# Mutating an antibody Fv against an HTH arsR-type domain-containing protein from Thermoprotei

Target sequence: MGRPADADQYVRVLRLLVNTLKDDVRVSLLVELATQGPCSLHSLSRRLGVGHRKVGRALKQLESLGVIRVHSITAGGGRKYKFYSVDEAVGSVLREALKSSHTPT

Starting Fv, numbered sequentially along each chain: VH: QVQLVQSGAEVKKPGSSVKVSCKASGDSFNIGRFSWVRQAPGQGLEWMGGINVLYGRTNYAPKFQDTVTITADKSTNTVYMEMRSLRSEDTAVYYCASSFPGVEPELFDFPWGQGTLVTVSS VL: QSALTQPASVSGSPGQSITISCTGTSSDVGGFDDVSWYQQHPGKAPKLMIFDVSIRPSGVSNRFSGSKSGNTASLTISGLQVEDEADYYCSSQAFGTSIGVFGGGTKLTVL

This is the structural model for those sequences.
């Protein structure tokens, strides 16, 4: 692992994750976005079995923490739709942690 | 709404390589996921691999891991599949397809390209 | 290997209903919640008919429906029409892909 630059990024990401890990819905959203993203709110609601309003509130919280990003797509007729992704610094840490969870001994 | 247009048919010799392109229309390329699927004459669909453009991550079926490279060019909204060390059994139609997890049904049709015939013969 | 098993062929008469099965192994359980169904006419690219087990994309007839029970997904075509004669493939997500392992395909003949 890189030491100086990587360490600063990892500390920052770990601090953000601590604030997120206290909420099952926010954790589930982050894991889903890191592994399956980008996703729409509708898709996240469906895949997680969580109501649209609760998902929307959790996404706003995650966005305010800087752990996710929002992308706007313009459809035919000018209507805009939102998609969400995990911030790549956060995503890299999450994906690495998920690999480690497969070796619990 | 999103259309995928692939490069034209190719005739190749065994041992050579081929690079097929897939150009996407619309403004969703950067958040898109794309797959490559092939179909040999008279055979079924075989998934080869895919790319998540935003995350810059690729994955491959084990059979293709050593011979296939999938890349994306965001400036031209184009995904590429390069297959090396071609054999006659690689003769097939190669499709690209958009594979958005959880894409809204009304917004995206999950399009497939028209297919690119690659013929490998001596 | 996460192969999906489909019958090689099924047949029906116009107006009847038919069902095509797609059975995975227990190793596919984590990804099997994202089963998709594709229709392919000869010489054409596949067309998505059903995704996420039971969701129809816009423009797909409500004669097509999908369901799942355990490790078996089913595509049902009601009110069978001659133009429904095609090959049908199921596909299951493999660790984070929307398109992954395909079944061997089922040839539907309309008699």
């Amino acid at each position: 692992m890189g030491r100086p630059a990587d360490a600063d990024q990892y500390v920052r990401v770990l601090r953000l994750l601590v604030n997120t890990l206290k909420d099952d819905v926010r954790v589930s959203l982050l894991v889903e976005l890191a592994t399956q993203g980008p996703c729409s709110l509708h898709s996240l609601s469906r895949r997680l079995g969580v109501g649209h309003r609760k998902v929307g509130r959790a996404l706003k919280q995650l966005e305010s923490l800087g752990v996710i990003r929002v992308h706007s797509i313009t459809a035919g007729g000018g209507r805009k739709y939102k998609f969400y992704s995990v911030d790549e610094a956060v995503g890299s840490v999450l994906r690495e942690a998920l690999k480690s969870s497969h070796t619990p001994t | 709404q999103v259309q995928l247009v692939q490069s034209g048919a190719e005739v190749k010799k065994p041992g050579s390589s081929v690079k097929v392109s897939c150009k996407a229309s619309g403004d969703s390329f950067n958040i898109g996921r794309f797959s490559w699927v092939r179909q040999a004459p008279g055979q079924g669909l075989e998934w080869m691999g895919g790319i998540n453009v935003l995350y810059g991550r690729t994955n491959y079926a084990p059979k293709f891991q050593d011979t296939v490279t999938i890349t994306a060019d965001k400036s031209t909204n184009t995904v590429y599949m390069e297959m090396r060390s071609l054999r006659s059994e690689d003769t097939a139609v190669y499709y690209c397809a958009s594979s958005f997890p959880g894409v809204e049904p009304e917004l995206f049709d999950f399009p497939w390209g028209q297919g690119t015939l690659v013929t490998v013969s001596s | 290997q996460s192969a999906l098993t489909q019958p090689a062929s099924v047949s029906g008469s116009p107006g009847q209903s038919i069902t095509i099965s797609c059975t995975g192994t227990s190793s596919d359980v984590g990804g099997f919640d994202d089963v998709s169904w594709y229709q392919q006419h000869p010489g054409k690219a596949p067309k998505l008919m059903i995704f996420d087990v039971s969701i129809r994309p816009s423009g797909v007839s409500n004669r097509f429906s999908g369901s799942k029970s355990g490790n078996t997904a089913s595509l049902t075509i009601s009110g069978l029409q001659v133009e429904d004669e095609a090959d049908y493939y199921c596909s299951s997500q493999a660790f984070g892909t929307s398109i992954g392992v395909f079944g061997g395909g089922t040839k539907l003949t309309v008699l």

Every structure and effect described here comes from computer prediction rather than measurement.

## Round 1

Q: Is heavy N52L better, worse or the same as the starting design for binding?

A: About the same, by prediction, so N52 stays. In CDR-H2, heavy N52 hydrogen-bonds to the backbone of target G37, whereas leucine only grazes target T35, Q36 and G37. That bond appears dispensable.

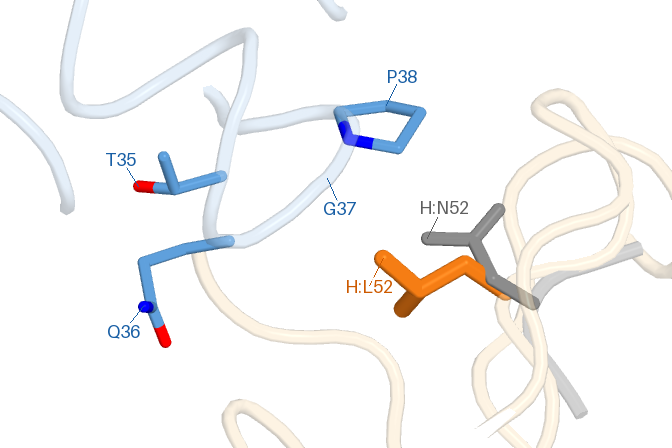
Heavy N52L beside target T35, Q36, G37 and P38, with the old side chain gray, the new orange and the target blue. Only one of the repeated predictions is pictured each time, with dashes for its possible hydrogen bonds; the text follows the consensus of the predictions, so the two can differ.

## Round 2

Q: What's the likely effect of heavy Y55K?

A: Likely a large loss in binding, so Y55 stays. This CDR-H2 tyrosine hydrogen-bonds to the backbones of target L33 and V86 and rests against G37, S85 and V86. The lysine variant cannot be placed reliably, perhaps because a flexible, charged chain cannot replace the ring and hydroxyl.

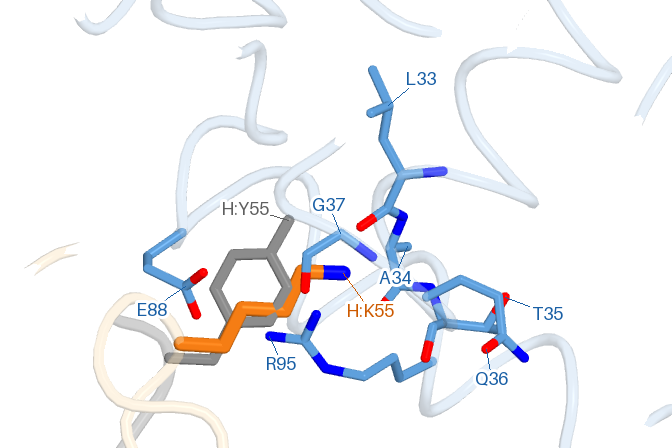
Heavy Y55K overlaid on the earlier pose, near target L33 through G37, E88 and R95.

## Round 3

Q: Would heavy D27E hurt how this binder sticks to the target?

A: Yes, it's predicted to hurt badly, and is dropped. Heavy D27, in CDR-H1, hydrogen-bonds to the backbone of target T74. Glutamate keeps the charge but yields no dependable pose, so its extra length may be the trouble.

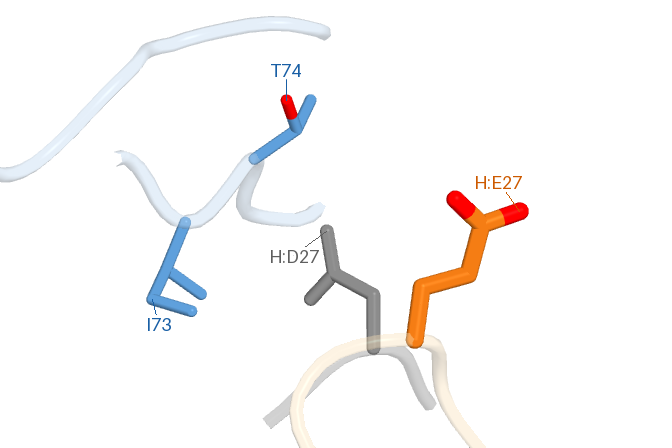
Heavy D27E overlaid on the earlier pose, near target I73 and T74.

## Round 4

Q: Is heavy S28D something I'd regret ordering, binding-wise?

A: Probably; predicted binding gets much worse, so S28 stays. This CDR-H1 serine lies against target I73. With aspartate the pose is uncertain, plausibly because a charge sits poorly against that hydrophobic strand residue.

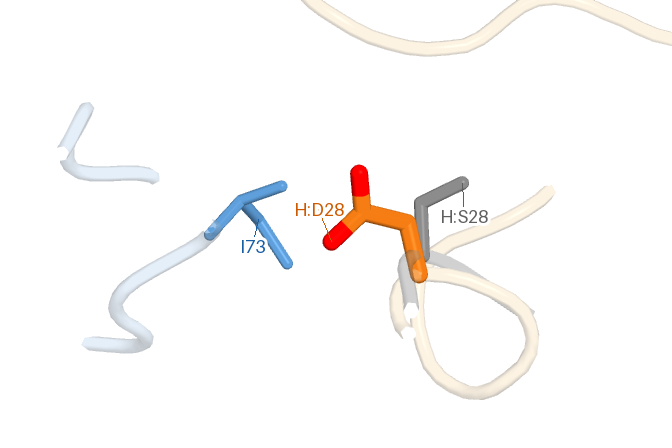
Heavy S28D overlaid on the earlier pose, near target I73.

## Round 5

Q: With light D34Y, is binding tightened or loosened?

A: Tightened, by the look of the model, making this the best design so far. Light D34, in CDR-L1, has no lasting target contact. Tyrosine hydrogen-bonds to target E32 and packs against Q36 and R47, suggesting that its reach and ring suit these helical residues. Elsewhere, light F95 meets target T35, and heavy I31 leaves target H71.

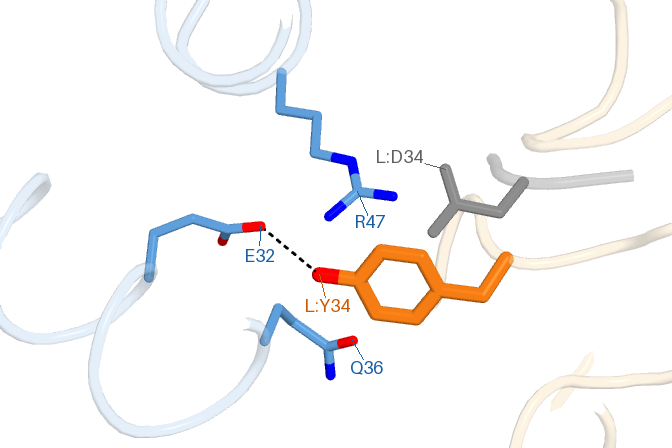
Light D34Y with target E32, Q36 and R47.

## Round 6

Q: Is light Y34T better, worse or the same as the best design so far?

A: Worse, by prediction, so Y34 stays. The hydrogen bond to target E32 and the packing against Q36 and R47 all disappear. Threonine has a hydroxyl too, but is probably too short to deliver it.

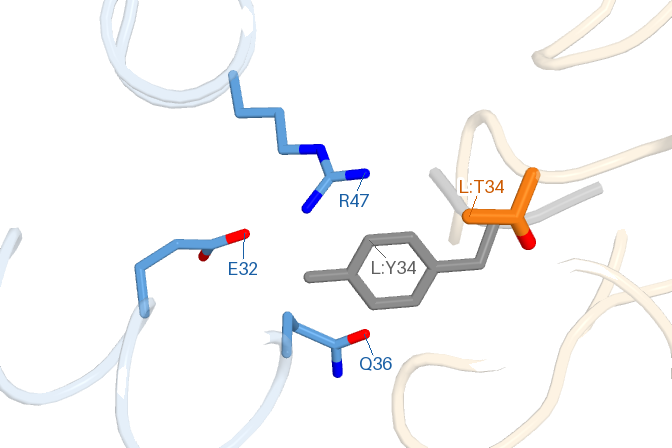
Light Y34T with target E32, Q36 and R47.

## Round 7

Q: What's the likely effect of light I55Y?

A: Likely no real change, so I55 stays. Either side chain at this CDR-L2 position leans on target R46, so the ring seems to add little. Heavy E104 also loses its hydrogen bond to target H42.

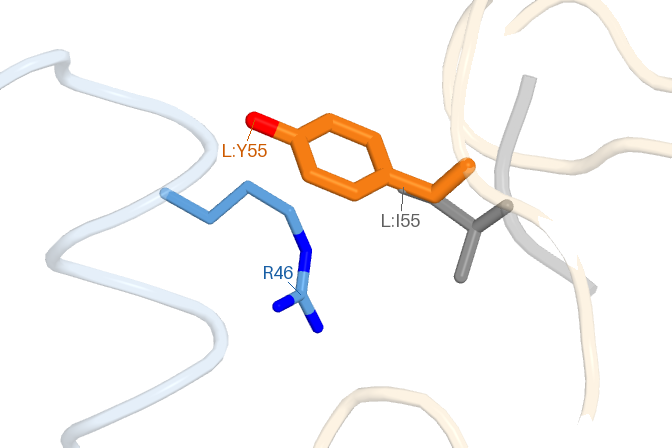
Light I55Y with target R46.

## Round 8

Q: Would light Y34E hurt how this binder sticks?

A: Yes, it's predicted to hurt, and Y34 stays. Glutamate forms a salt bridge with target R47 but gives up tyrosine's packing and its bond to target E32, which it may even repel. Light F95 leaves target T35, while heavy D27, I31 and R33 pick up contacts. These gains and the salt bridge apparently cannot make up for the tyrosine.

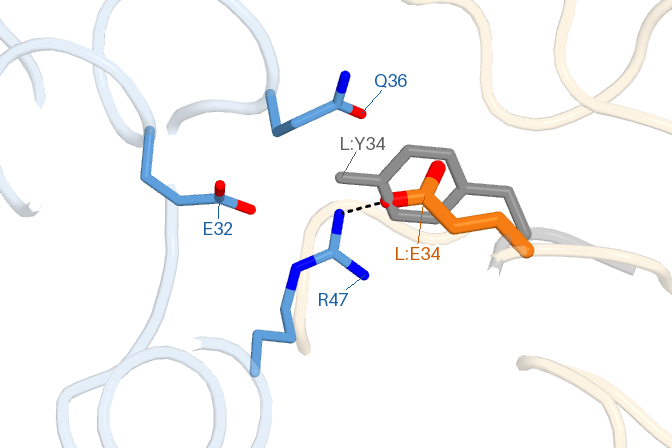
Light Y34E with target E32, Q36 and R47.

## Round 9

Q: Would I regret ordering heavy I31Q, binding-wise?

A: Probably; modelled binding falls sharply, so I31 stays. This CDR-H1 isoleucine nestles against target P38, I73 and F83. The glutamine variant finds no convincing pose, likely because a polar amide ill suits that hydrophobic patch.

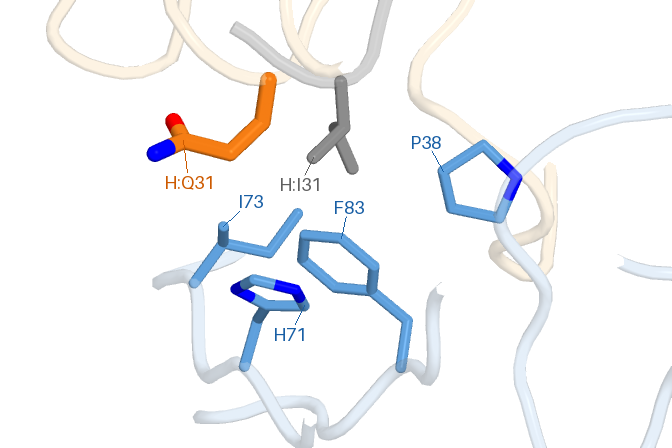
Heavy I31Q overlaid on the earlier pose, near target P38, H71, I73 and F83.

## Round 10

Q: With heavy Y55R, is binding tightened or loosened?

A: Greatly loosened, going by the prediction, so Y55 stays. Tyrosine bonds to the backbones of target L33 and V86 and touches G37, S85, V86 and E88. Arginine could in principle pair with target E88, yet like lysine it leaves the pose unresolved. The site seems to prefer a neutral ring to a positive chain.

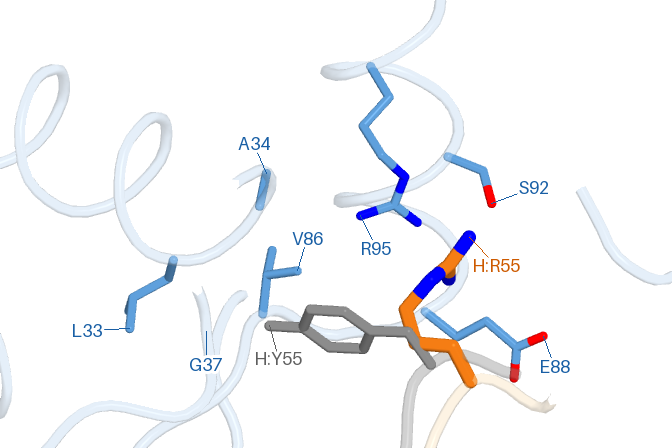
Heavy Y55R overlaid on the earlier pose, near target L33, V86, E88 and R95.

## Round 11

Q: Is heavy P101I better, worse or the same as the best design so far?

A: The same, as modelled, so P101 stays. This CDR-H3 proline merely brushes target P38 and F83, and isoleucine brushes only P38. Heavy E104 loses its bond to target H42, again without evident cost.

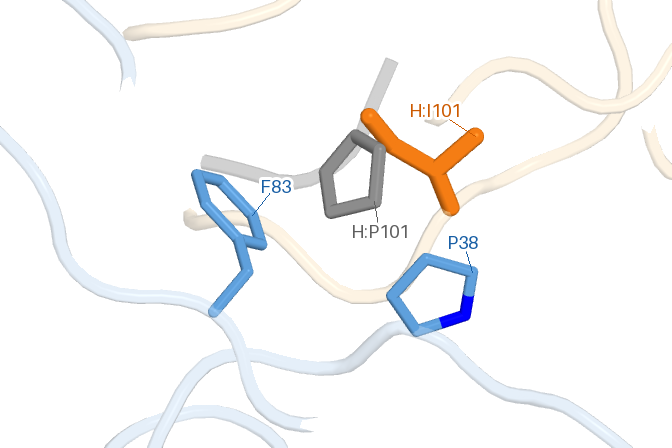
Heavy P101I with target P38 and F83.

## Round 12

Q: What's the likely effect of heavy N52I?

A: Likely a gain in binding, and it joins light D34Y in the best design so far. Isoleucine trades the hydrogen bond to target G37's backbone for packing against Q36 and G37. Heavy Y55 also settles against target L33 and A34, while light F95 leaves target T35. Isoleucine's branching near the backbone may fit better than leucine's shape, though leucine was tried before light Y34 was present.

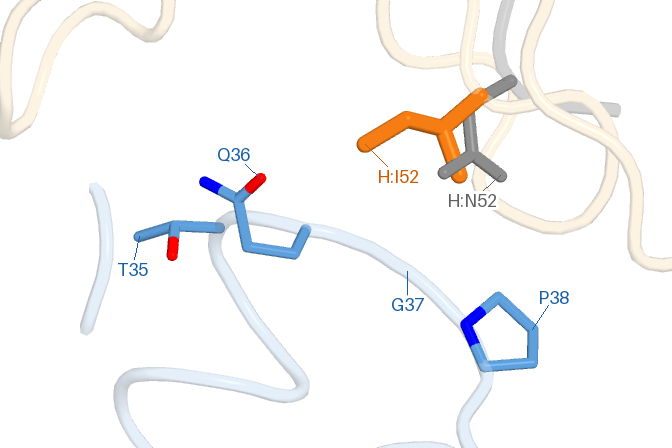
Heavy N52I with target T35, Q36, G37 and P38.

## Round 13

Q: Would heavy F108V hurt how this binder sticks?

A: No, likely no real effect, and F108 stays. This CDR-H3 ring packs against target I73 and A75, while valine keeps no consistent contact. The contacts do not explain why the loss is tolerated.

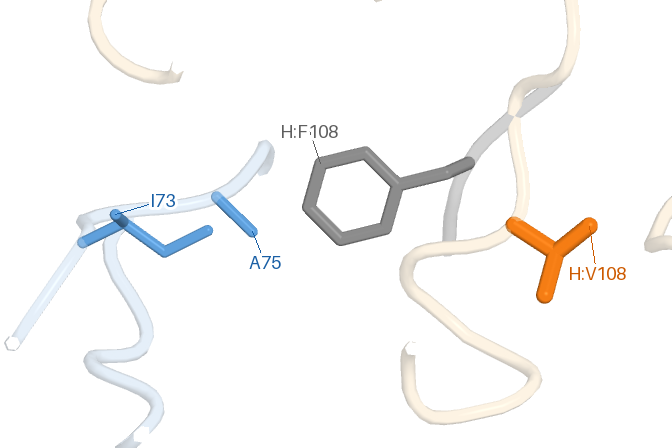
Heavy F108V with target I73 and A75.

## Round 14

Q: Is light T97L something I'd regret ordering, binding-wise?

A: Not really; predicted binding is essentially unchanged, and T97 stays. This CDR-L3 threonine has no stable target contact, and leucine only skims target T35 and Q36, probably too lightly to matter. Heavy G102 loses its backbone bond to target S43.

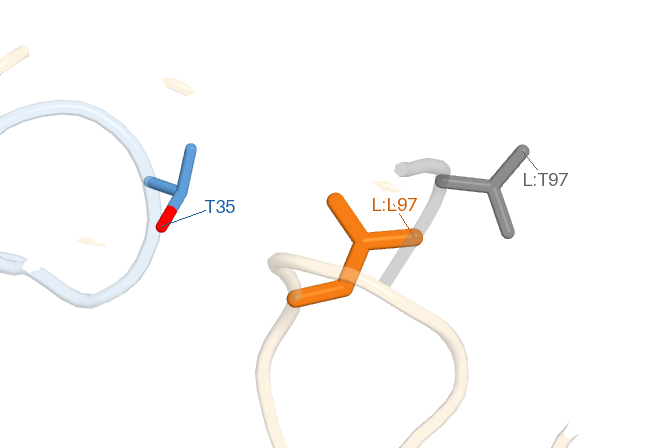
Light T97L near target T35, with the old binder overlaid on the new pose.

## Round 15

Q: With heavy G102A, is binding tightened or loosened?

A: Seemingly neither, in the model, so G102 stays. In CDR-H3, the glycine backbone hydrogen-bonds to target S40 and S43. Alanine keeps only the S43 bond, which suggests the bonds to S40 are not essential.

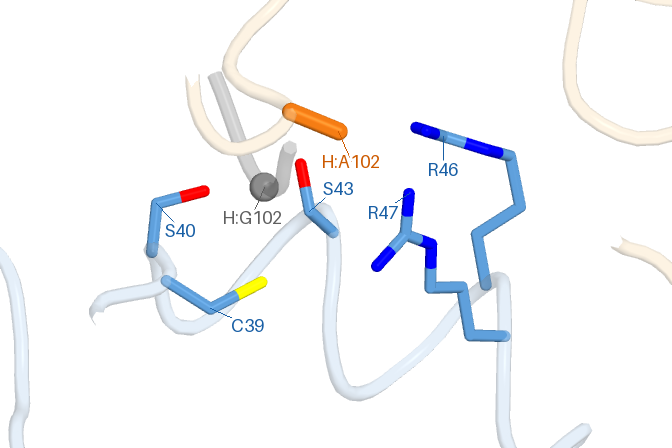
Heavy G102A with target C39, S40, S43, R46 and R47.

## Round 16

Q: Is light I99R better, worse or the same as the best design so far?

A: The same, by prediction, so I99 stays. Neither side chain at this CDR-L3 position engages the target steadily, which may explain the indifference. Heavy E104 again loses its bond to target H42.

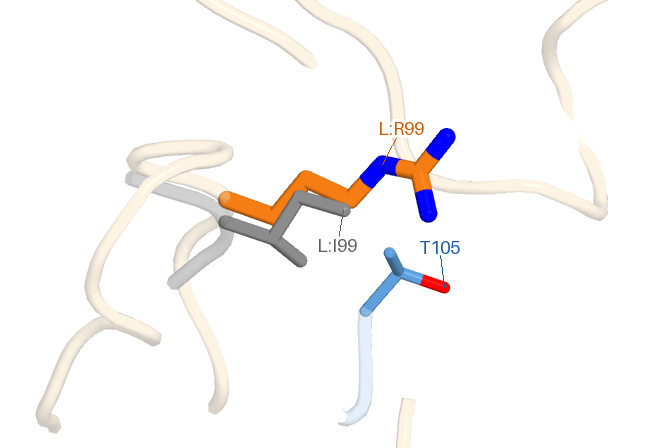
Light I99R with target T105.

## The best design

The best design overall carries light D34Y and heavy N52I. It is predicted to bind far better than the start, with moderate confidence in the modelled interface.

Final sequence: VH: QVQLVQSGAEVKKPGSSVKVSCKASGDSFNIGRFSWVRQAPGQGLEWMGGIIVLYGRTNYAPKFQDTVTITADKSTNTVYMEMRSLRSEDTAVYYCASSFPGVEPELFDFPWGQGTLVTVSS VL: QSALTQPASVSGSPGQSITISCTGTSSDVGGFDYVSWYQQHPGKAPKLMIFDVSIRPSGVSNRFSGSKSGNTASLTISGLQVEDEADYYCSSQAFGTSIGVFGGGTKLTVL

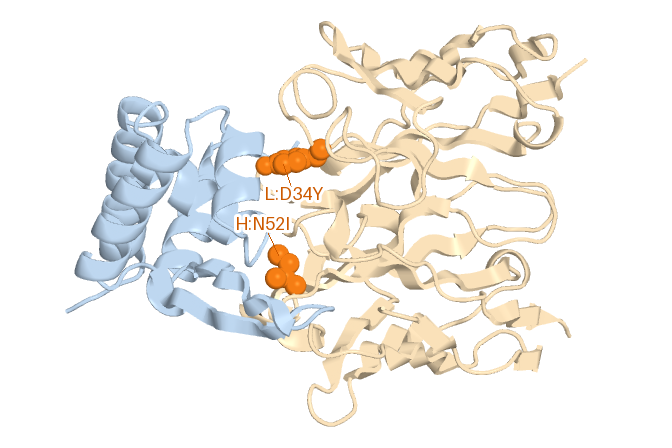
The final complex, target pale blue and binder pale orange, with side chains that differ from the start as orange spheres.

## What this target wants

The predictions favor tyrosine at heavy 55, bonding to the backbones of target L33 and V86, and a hydrophobic isoleucine at heavy 31, against target P38, I73 and F83. They also favor packing on target Q36 from two residues: a tyrosine at light 34 that spans target E32 and R47, and an isoleucine at heavy 52 that also covers target G37.

They disfavor positive chains at heavy 55, glutamine at heavy 31, and short or acidic residues at light 34. Heavy D27 and S28 are best left alone, since glutamate at 27 and aspartate at 28 each bring a large predicted loss, although D27's bond to target T74 does not persist in the final model. The substitutions tried at heavy 101, 102 and 108 and light 55, 97 and 99 make little predicted difference.